The target is a right-handed parallel beta-helix repeat-containing protein from an unclassified Haladaptatus, possibly a single domain of it.

Target sequence: MISSPGTYHITQDIQGGQLAKSCITINASHVTLNGRDHIIIGRGVTDSTAILIQNRMGITDVSVNSVRIRRWNRGVHIVNASQVTVQNVDAWLNAEGVTVWNSSEIKIVGGRLTRNLIGLVVDDSSSQIAVSKAHIEQNQINVDWAYNRSETKTTSNS

Starting nanobody, numbered sequentially along the chain: QVQLVESGGGPVEAGGSLRLSCAASGRTDSIYAMAWFRQAPGKEREFLSVLFWYRTYPSIADSVKGRFTMSRDPAKITVYLQMNGLKPEDTAVYYCAAGGPGSIFLDLNQDGFGDWGQGTQVTVSS

All structures and binding effects described here are computed, and none has been measured.

The first mutant changes the binder's tyrosine 32 to leucine and tyrosine 54 to leucine. Tyr32, in CDR1, rests against the target's Thr46, while Tyr54, in CDR2, hydrogen-bonds to the target's Glu96. The calculation disfavors the pair, and no reliable complex emerges. Leucine cannot make that hydrogen bond, which may matter, but either replacement could be responsible.

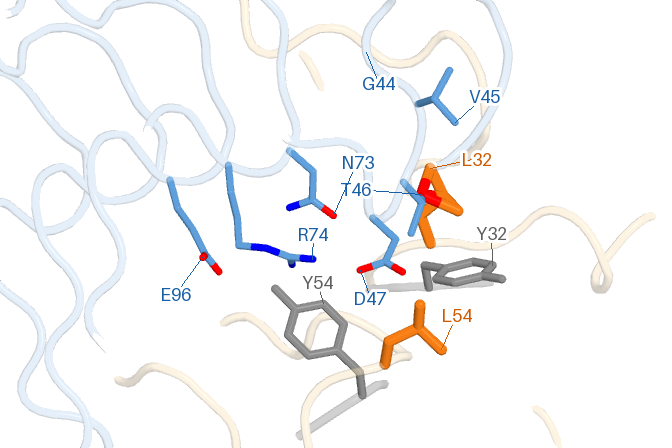
Tyrosines 32 and 54 to leucine near the target's Thr46 and Glu96, with old side chains gray, new ones orange and target residues blue. In every panel, a dashed line is a polar contact in that particular model; some don't hold up in repeat predictions, and the text doesn't count them.

The next mutant takes phenylalanine 52 to histidine and arginine 55 to asparagine, both in CDR2. Phe52 lies against the target's Leu117, and Arg55 forms a salt bridge with its Glu96. This combination is strongly disfavored and cannot be placed with confidence. Losing the charge pair is a plausible cause, though the more polar ring at 52 may contribute.

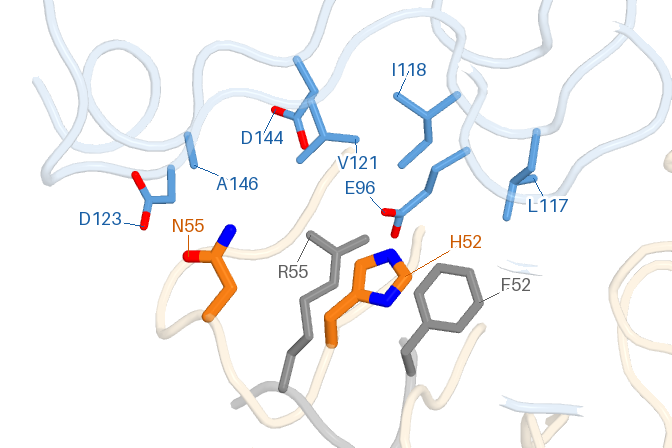
Phenylalanine 52 to histidine and arginine 55 to asparagine, with the target's Glu96 and Leu117.

Tyrosine 54 to arginine comes with phenylalanine 113 to tryptophan in CDR3. Tyr54 bonds to the target's Glu96, and Phe113 grazes its Leu117. Disfavored by the calculation, the mutant has no dependable pose. Arginine might seem a natural partner for glutamate, but the target's Arg74 is also nearby and could repel it. The tryptophan's share is unknown.

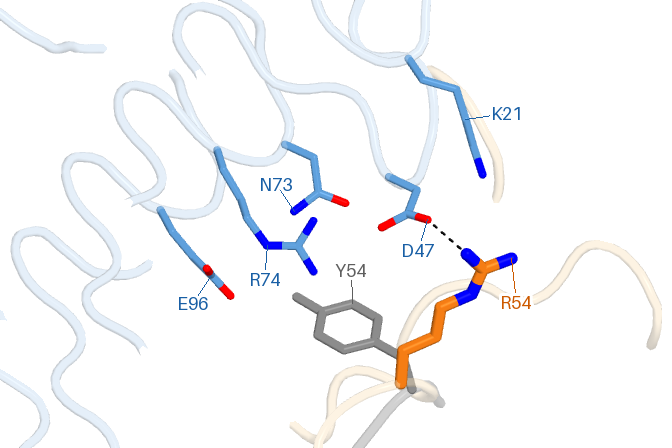
Tyrosine 54 to arginine, with the target's Asp47, Arg74 and Glu96.

Tyrosine 54 to methionine, made alone, removes the side chain that hydrogen-bonds to the target's Glu96. It is disfavored, and the binder's placement is uncertain. A flexible, nonpolar chain apparently cannot stand in for a rigid ring with a polar tip.

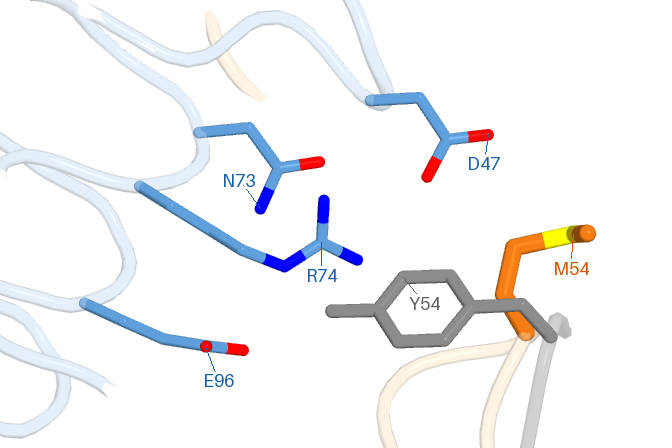
Tyrosine 54 to methionine, with the target's Asn73, Arg74 and Glu96.

Tyrosine 32 to lysine alters the CDR1 contact with the target's Thr46. The calculation is indifferent, so the starting sequence remains the working design. Lys32 still lies against Thr46, and the binder's Tyr54 gains contact with the target's Asp47. An aromatic ring seems unnecessary at 32.

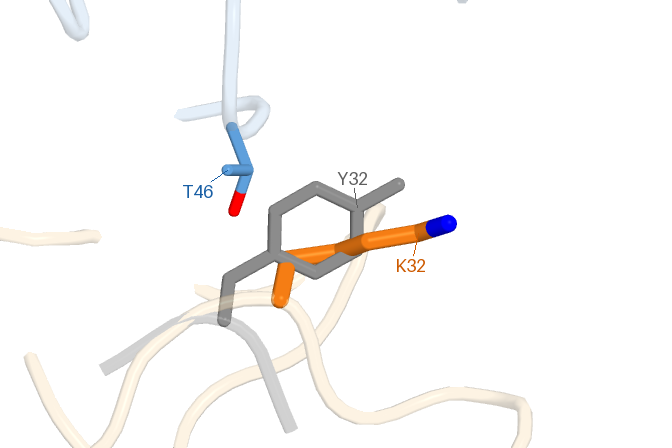
Tyrosine 32 to lysine, beside the target's Thr46.

In CDR3, phenylalanine 105 to asparagine replaces a ring that sits against the target's Gly44 and Ala95. The result is neither favored nor disfavored. Asn105 has no lasting contact, but the pose shifts: the binder's Phe52 meets the target's Ile118, and Tyr54 meets its Asp47 and Arg74. These gains may offset the loss.

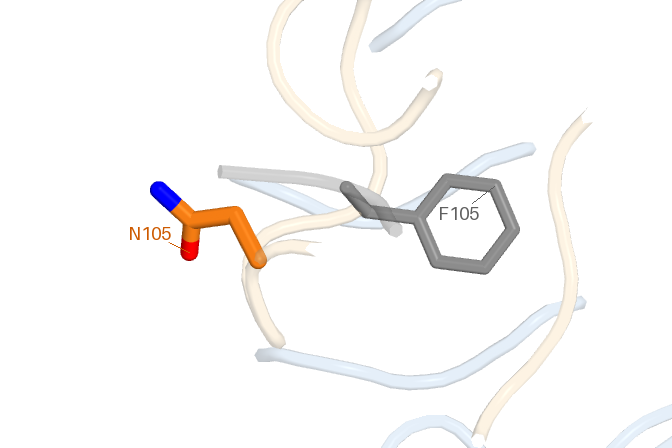
Phenylalanine 105 to asparagine, with the old binder laid onto the new pose and no target residue close enough to draw.

Another mutant combines phenylalanine 105 to leucine with leucine 108 to valine. Phe105 contacts the target's Gly44 and Ala95, and Leu108 brushes its Gln140. Again the calculation has no preference. Leu105 only skims the target's Asn94 and Ala95, and Val108 makes no steady contact, suggesting that the original contacts contribute little at this stage.

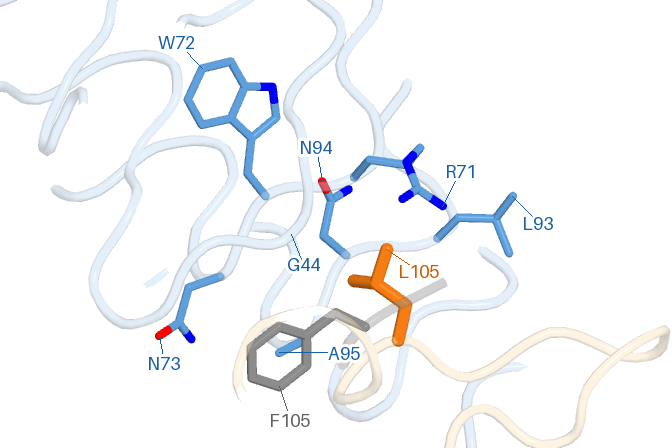
Phenylalanine 105 to leucine, near the target's Gly44, Asn94 and Ala95.

Tyrosine 57 to arginine changes a CDR2 residue resting on the target's Ala146. The calculation favors it, and it enters the working design. Arg57 keeps that contact and adds a salt bridge to the target's Asp144, while the binder's Tyr32 gains packing and a hydrogen bond with the target's Asp47. Arginine's long stem can preserve packing while its charged end reaches an acid, which probably explains the gain.

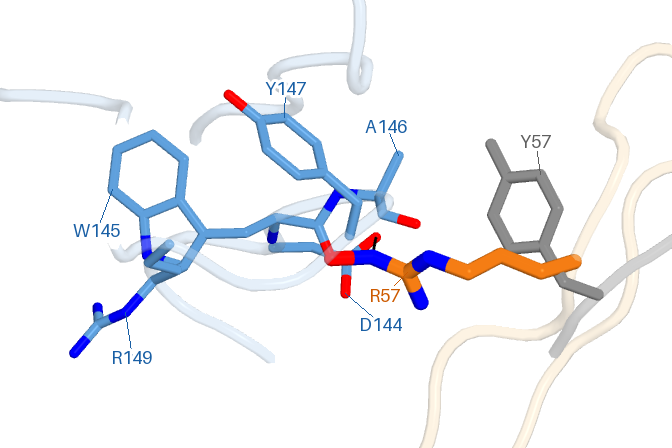
Tyrosine 57 to arginine, with the target's Asp144 and Ala146.

Threonine 56 to proline, in CDR2, is paired with asparagine 109 to glycine, in CDR3. Thr56 has no consistent target contact, and Asn109 just reaches the target's Gln140. Together they are favored, and both are carried forward. Pro56 still has no regular partner and Gly109 grazes the target's Leu117, but the binder's Tyr54 now meets the target's Arg74, and Leu108 settles against its Gln140. Proline restricts a backbone and glycine frees it, so the benefit may lie in loop shape, although neither can be credited separately.

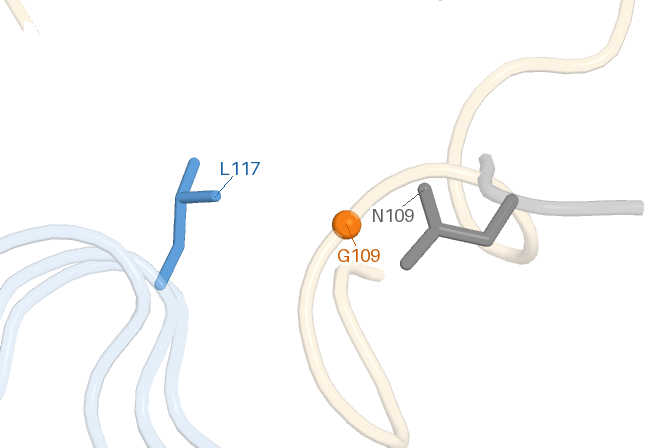
Asparagine 109 to glycine near the target's Leu117, with the old binder laid onto the new pose.

Next come tyrosine 32 to glutamine and phenylalanine 52 to leucine. By now Tyr32 touches the target's Thr46 and hydrogen-bonds to its Asp47, while Phe52 lies against its Glu96. This mutant is favored by the calculation and becomes the working design. Gln32 keeps the Thr46 contact and hydrogen-bonds to the target's Gly44 backbone and Asn73, and Leu52 stays against Glu96. The binder's Tyr54 gains packing with Asp47 and Glu96 and trades its hydrogen bond to Asn73 for one to that residue's backbone. The binder's Phe47 and Arg55 lose the target's Leu117 and Trp101, respectively. Glutamine's amide, which both donates and accepts hydrogen bonds, probably suits these polar loops, though the leucine may also help.

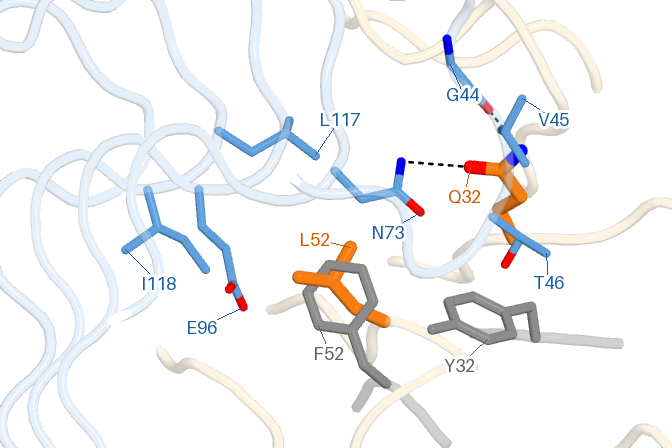
Tyrosine 32 to glutamine and phenylalanine 52 to leucine, with the target's Gly44, Thr46, Asn73 and Glu96.

Leucine 52 to phenylalanine is then joined by serine 59 to leucine in CDR2. Leu52 contacts the target's Glu96, while Ser59 touches its Ile118 and hydrogen-bonds to its Asp144. The calculation strongly disfavors the mutant and finds no trustworthy pose. Earlier designs accommodate Phe52, so suspicion falls on putting a bulkier, nonpolar group beside Asp144, but that replacement is not tested alone.

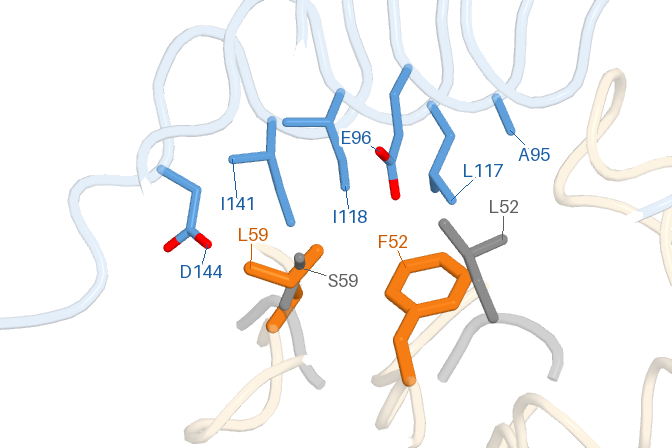
Leucine 52 to phenylalanine and serine 59 to leucine, with the target's Glu96, Ile118 and Asp144.

Glycine 112 to alanine adds a methyl group at a CDR3 position with no stable target contact. It comes out about even and is not kept. Ala112 brushes the target's Leu117, while the binder's Phe105 loses the target's Leu93, so there seems to be little net gain.

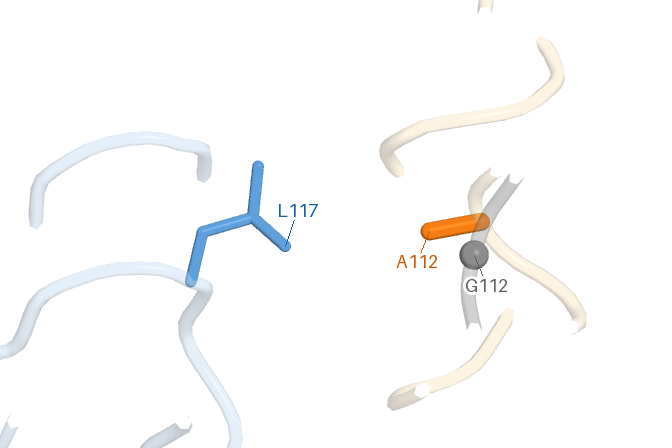
Glycine 112 to alanine, near the target's Leu117.

Glycine 99 to isoleucine enlarges another CDR3 residue that has no regular partner on the target. The calculation sees little difference, and the working design stands. Ile99 and the binder's Leu108 both meet the target's Leu117, and Gln32 gains a hydrogen bond to its Thr46, while Phe105 loses its contact with the target's Asn94. More contact evidently need not improve predicted binding.

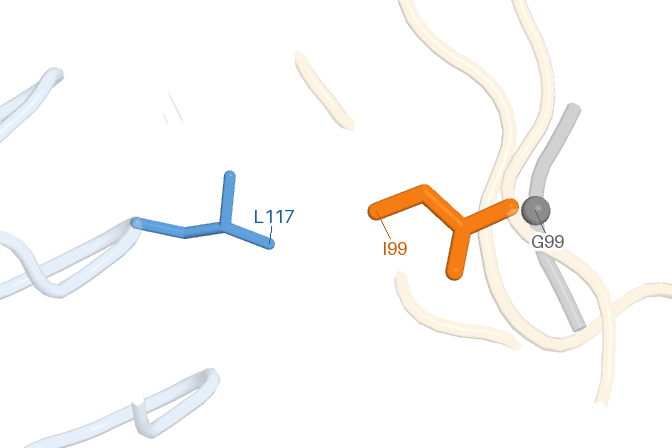
Glycine 99 to isoleucine, near the target's Leu117.

Glutamine 32 to tyrosine restores the original residue in place of one that bonds to the target's Gly44 backbone and Asn73 and touches its Thr46. The reversal is disfavored. Tyr32 makes only glancing contact with Thr46, and the hydrogen bonds disappear. With Leu52 unchanged, this shows that glutamine itself contributes to the predicted binding.

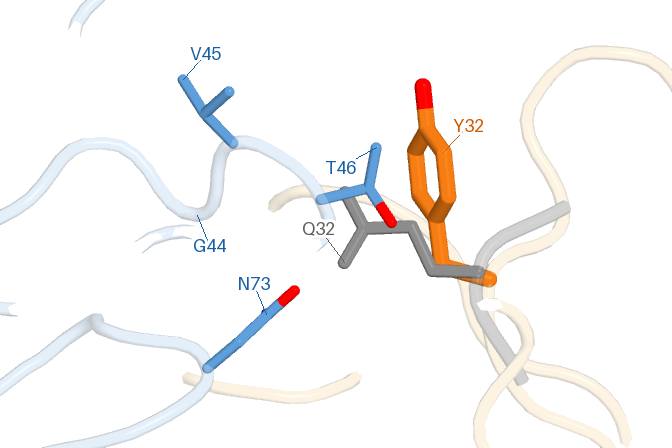
Glutamine 32 to tyrosine, with the target's Gly44, Thr46 and Asn73.

Glutamine 32 to arginine puts a longer, charged side chain at the same contacts with the target's Gly44, Thr46 and Asn73. The calculation disfavors this too. Arg32 retains only the Thr46 contact. The binder's Phe47 regains the target's Leu117, but Phe113 loses it, and Phe105 loses the target's Leu93. Tyrosine, lysine and arginine can all touch Thr46, so glutamine's advantage probably lies in how its amide fits the neighboring polar groups.

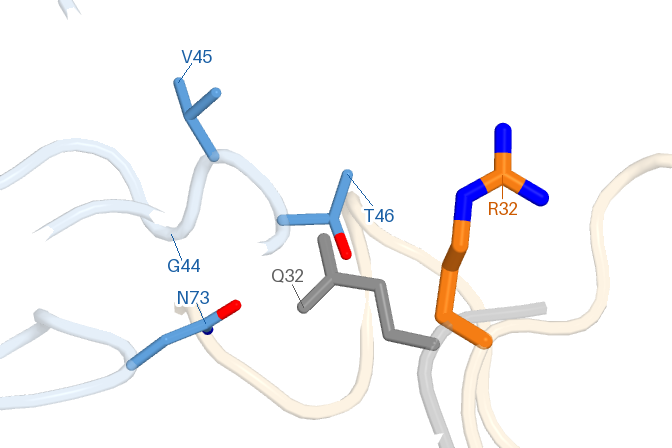
Glutamine 32 to arginine, with the target's Gly44, Thr46 and Asn73.

Tyrosine 54 to asparagine is combined with arginine 55 to tyrosine. Tyr54 nestles among the target's Asp47, Asn73, Arg74 and Glu96 and bonds to the Asn73 backbone, while Arg55 pairs with Glu96. Strongly disfavored, this mutant yields no credible complex. It gives up the ring at 54 and the charge at 55, and either loss could be costly.

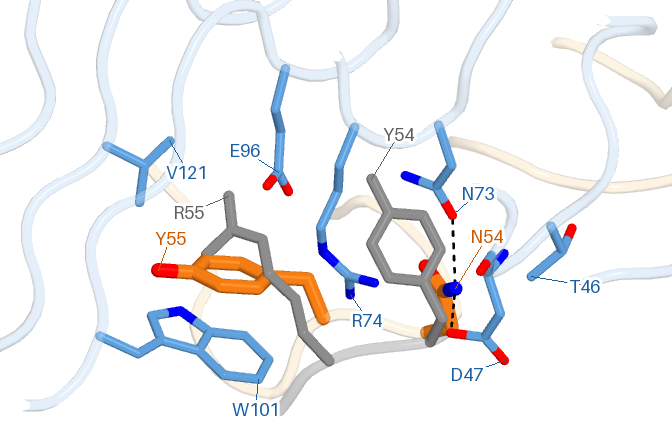
Tyrosine 54 to asparagine and arginine 55 to tyrosine, with the target's Asp47, Asn73, Arg74 and Glu96.

Leucine 52 to phenylalanine now accompanies tyrosine 54 to threonine. Leu52 touches the target's Glu96, and Tyr54 spans its Asp47, Asn73, Arg74 and Glu96. The pair is heavily disfavored by the calculation. Phe52 contacts the target's Ala95 instead, and Thr54 keeps only Asp47. The binder's Gln32 loses its hydrogen bonds and Arg55 its packing against Glu96, although Phe47 and Arg55 regain the target's Leu117 and Trp101, respectively. Threonine is probably too short to fill tyrosine's place, but Phe52 may share the responsibility.

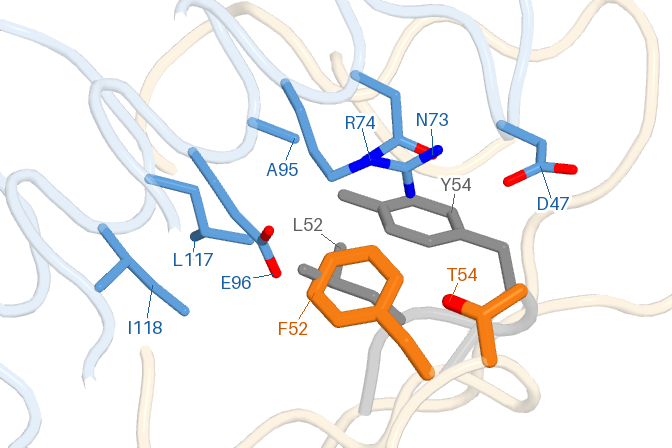
Leucine 52 to phenylalanine and tyrosine 54 to threonine, with the target's Asp47, Ala95 and Glu96.

Arginine 55 to valine replaces the residue that lies along the target's Glu96 and forms a salt bridge with it. The calculation strongly disfavors the change. Val55 only grazes the target's Arg74 and Glu96, and the binder's Tyr54 loses its Glu96 contact as well. Valine, like asparagine and tyrosine, cannot supply the salt bridge, which appears to anchor this stretch of CDR2.

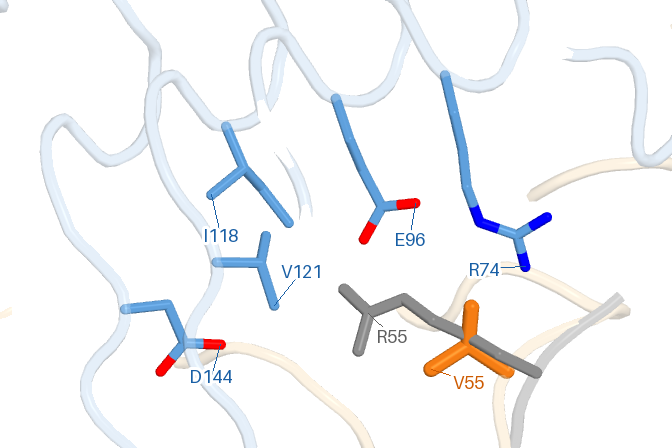
Arginine 55 to valine, with the target's Arg74 and Glu96.

The best design overall therefore carries tyrosine 32 to glutamine, phenylalanine 52 to leucine, threonine 56 to proline, tyrosine 57 to arginine and asparagine 109 to glycine. The calculation favors it over the start by a wide margin and models its interface with confidence.

Final sequence: QVQLVESGGGPVEAGGSLRLSCAASGRTDSIQAMAWFRQAPGKEREFLSVLLWYRPRPSIADSVKGRFTMSRDPAKITVYLQMNGLKPEDTAVYYCAAGGPGSIFLDLGQDGFGDWGQGTQVTVSS

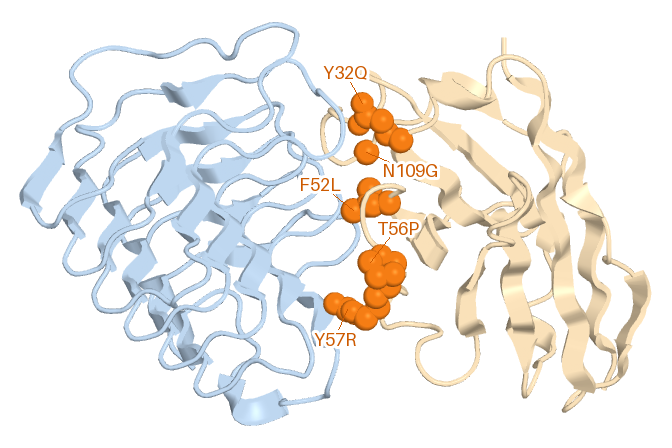
The whole final complex, with the target pale blue, the binder pale orange and side chains that differ from the start as orange spheres.

Against this target, the predictions favor a binder whose CDR2 engages the acidic residues. The binder's position 55 calls for arginine to pair with the target's Glu96, and position 54 for tyrosine, packed beside that acid and bonded to the target's Asn73 backbone. The target's Asp144 is met by the binder's Arg57, a small hydroxyl-bearing Ser59 and the framework's Lys65, whose contribution is untested. In CDR1, glutamine is preferred at 32, where it bonds to the target's Gly44 and Asn73. Leu52, Pro56 and Gly109 belong to the favored design, though their individual effects are unresolved.

Hydrophobic side chains complete the modelled interface, with the binder's Ile104 and Phe113 against the target's Leu117, Phe47 against its Gln140 and Ile141, and Phe105 against its loops around Trp72 and Asn94. Position 105 tolerates change in the starting design, and extra bulk near Leu117 brings no clear benefit. The predictions argue against removing the charge at 55, giving up the tyrosine at 54, exchanging Gln32 for tyrosine or arginine and, less certainly, placing a bulky nonpolar residue at 59.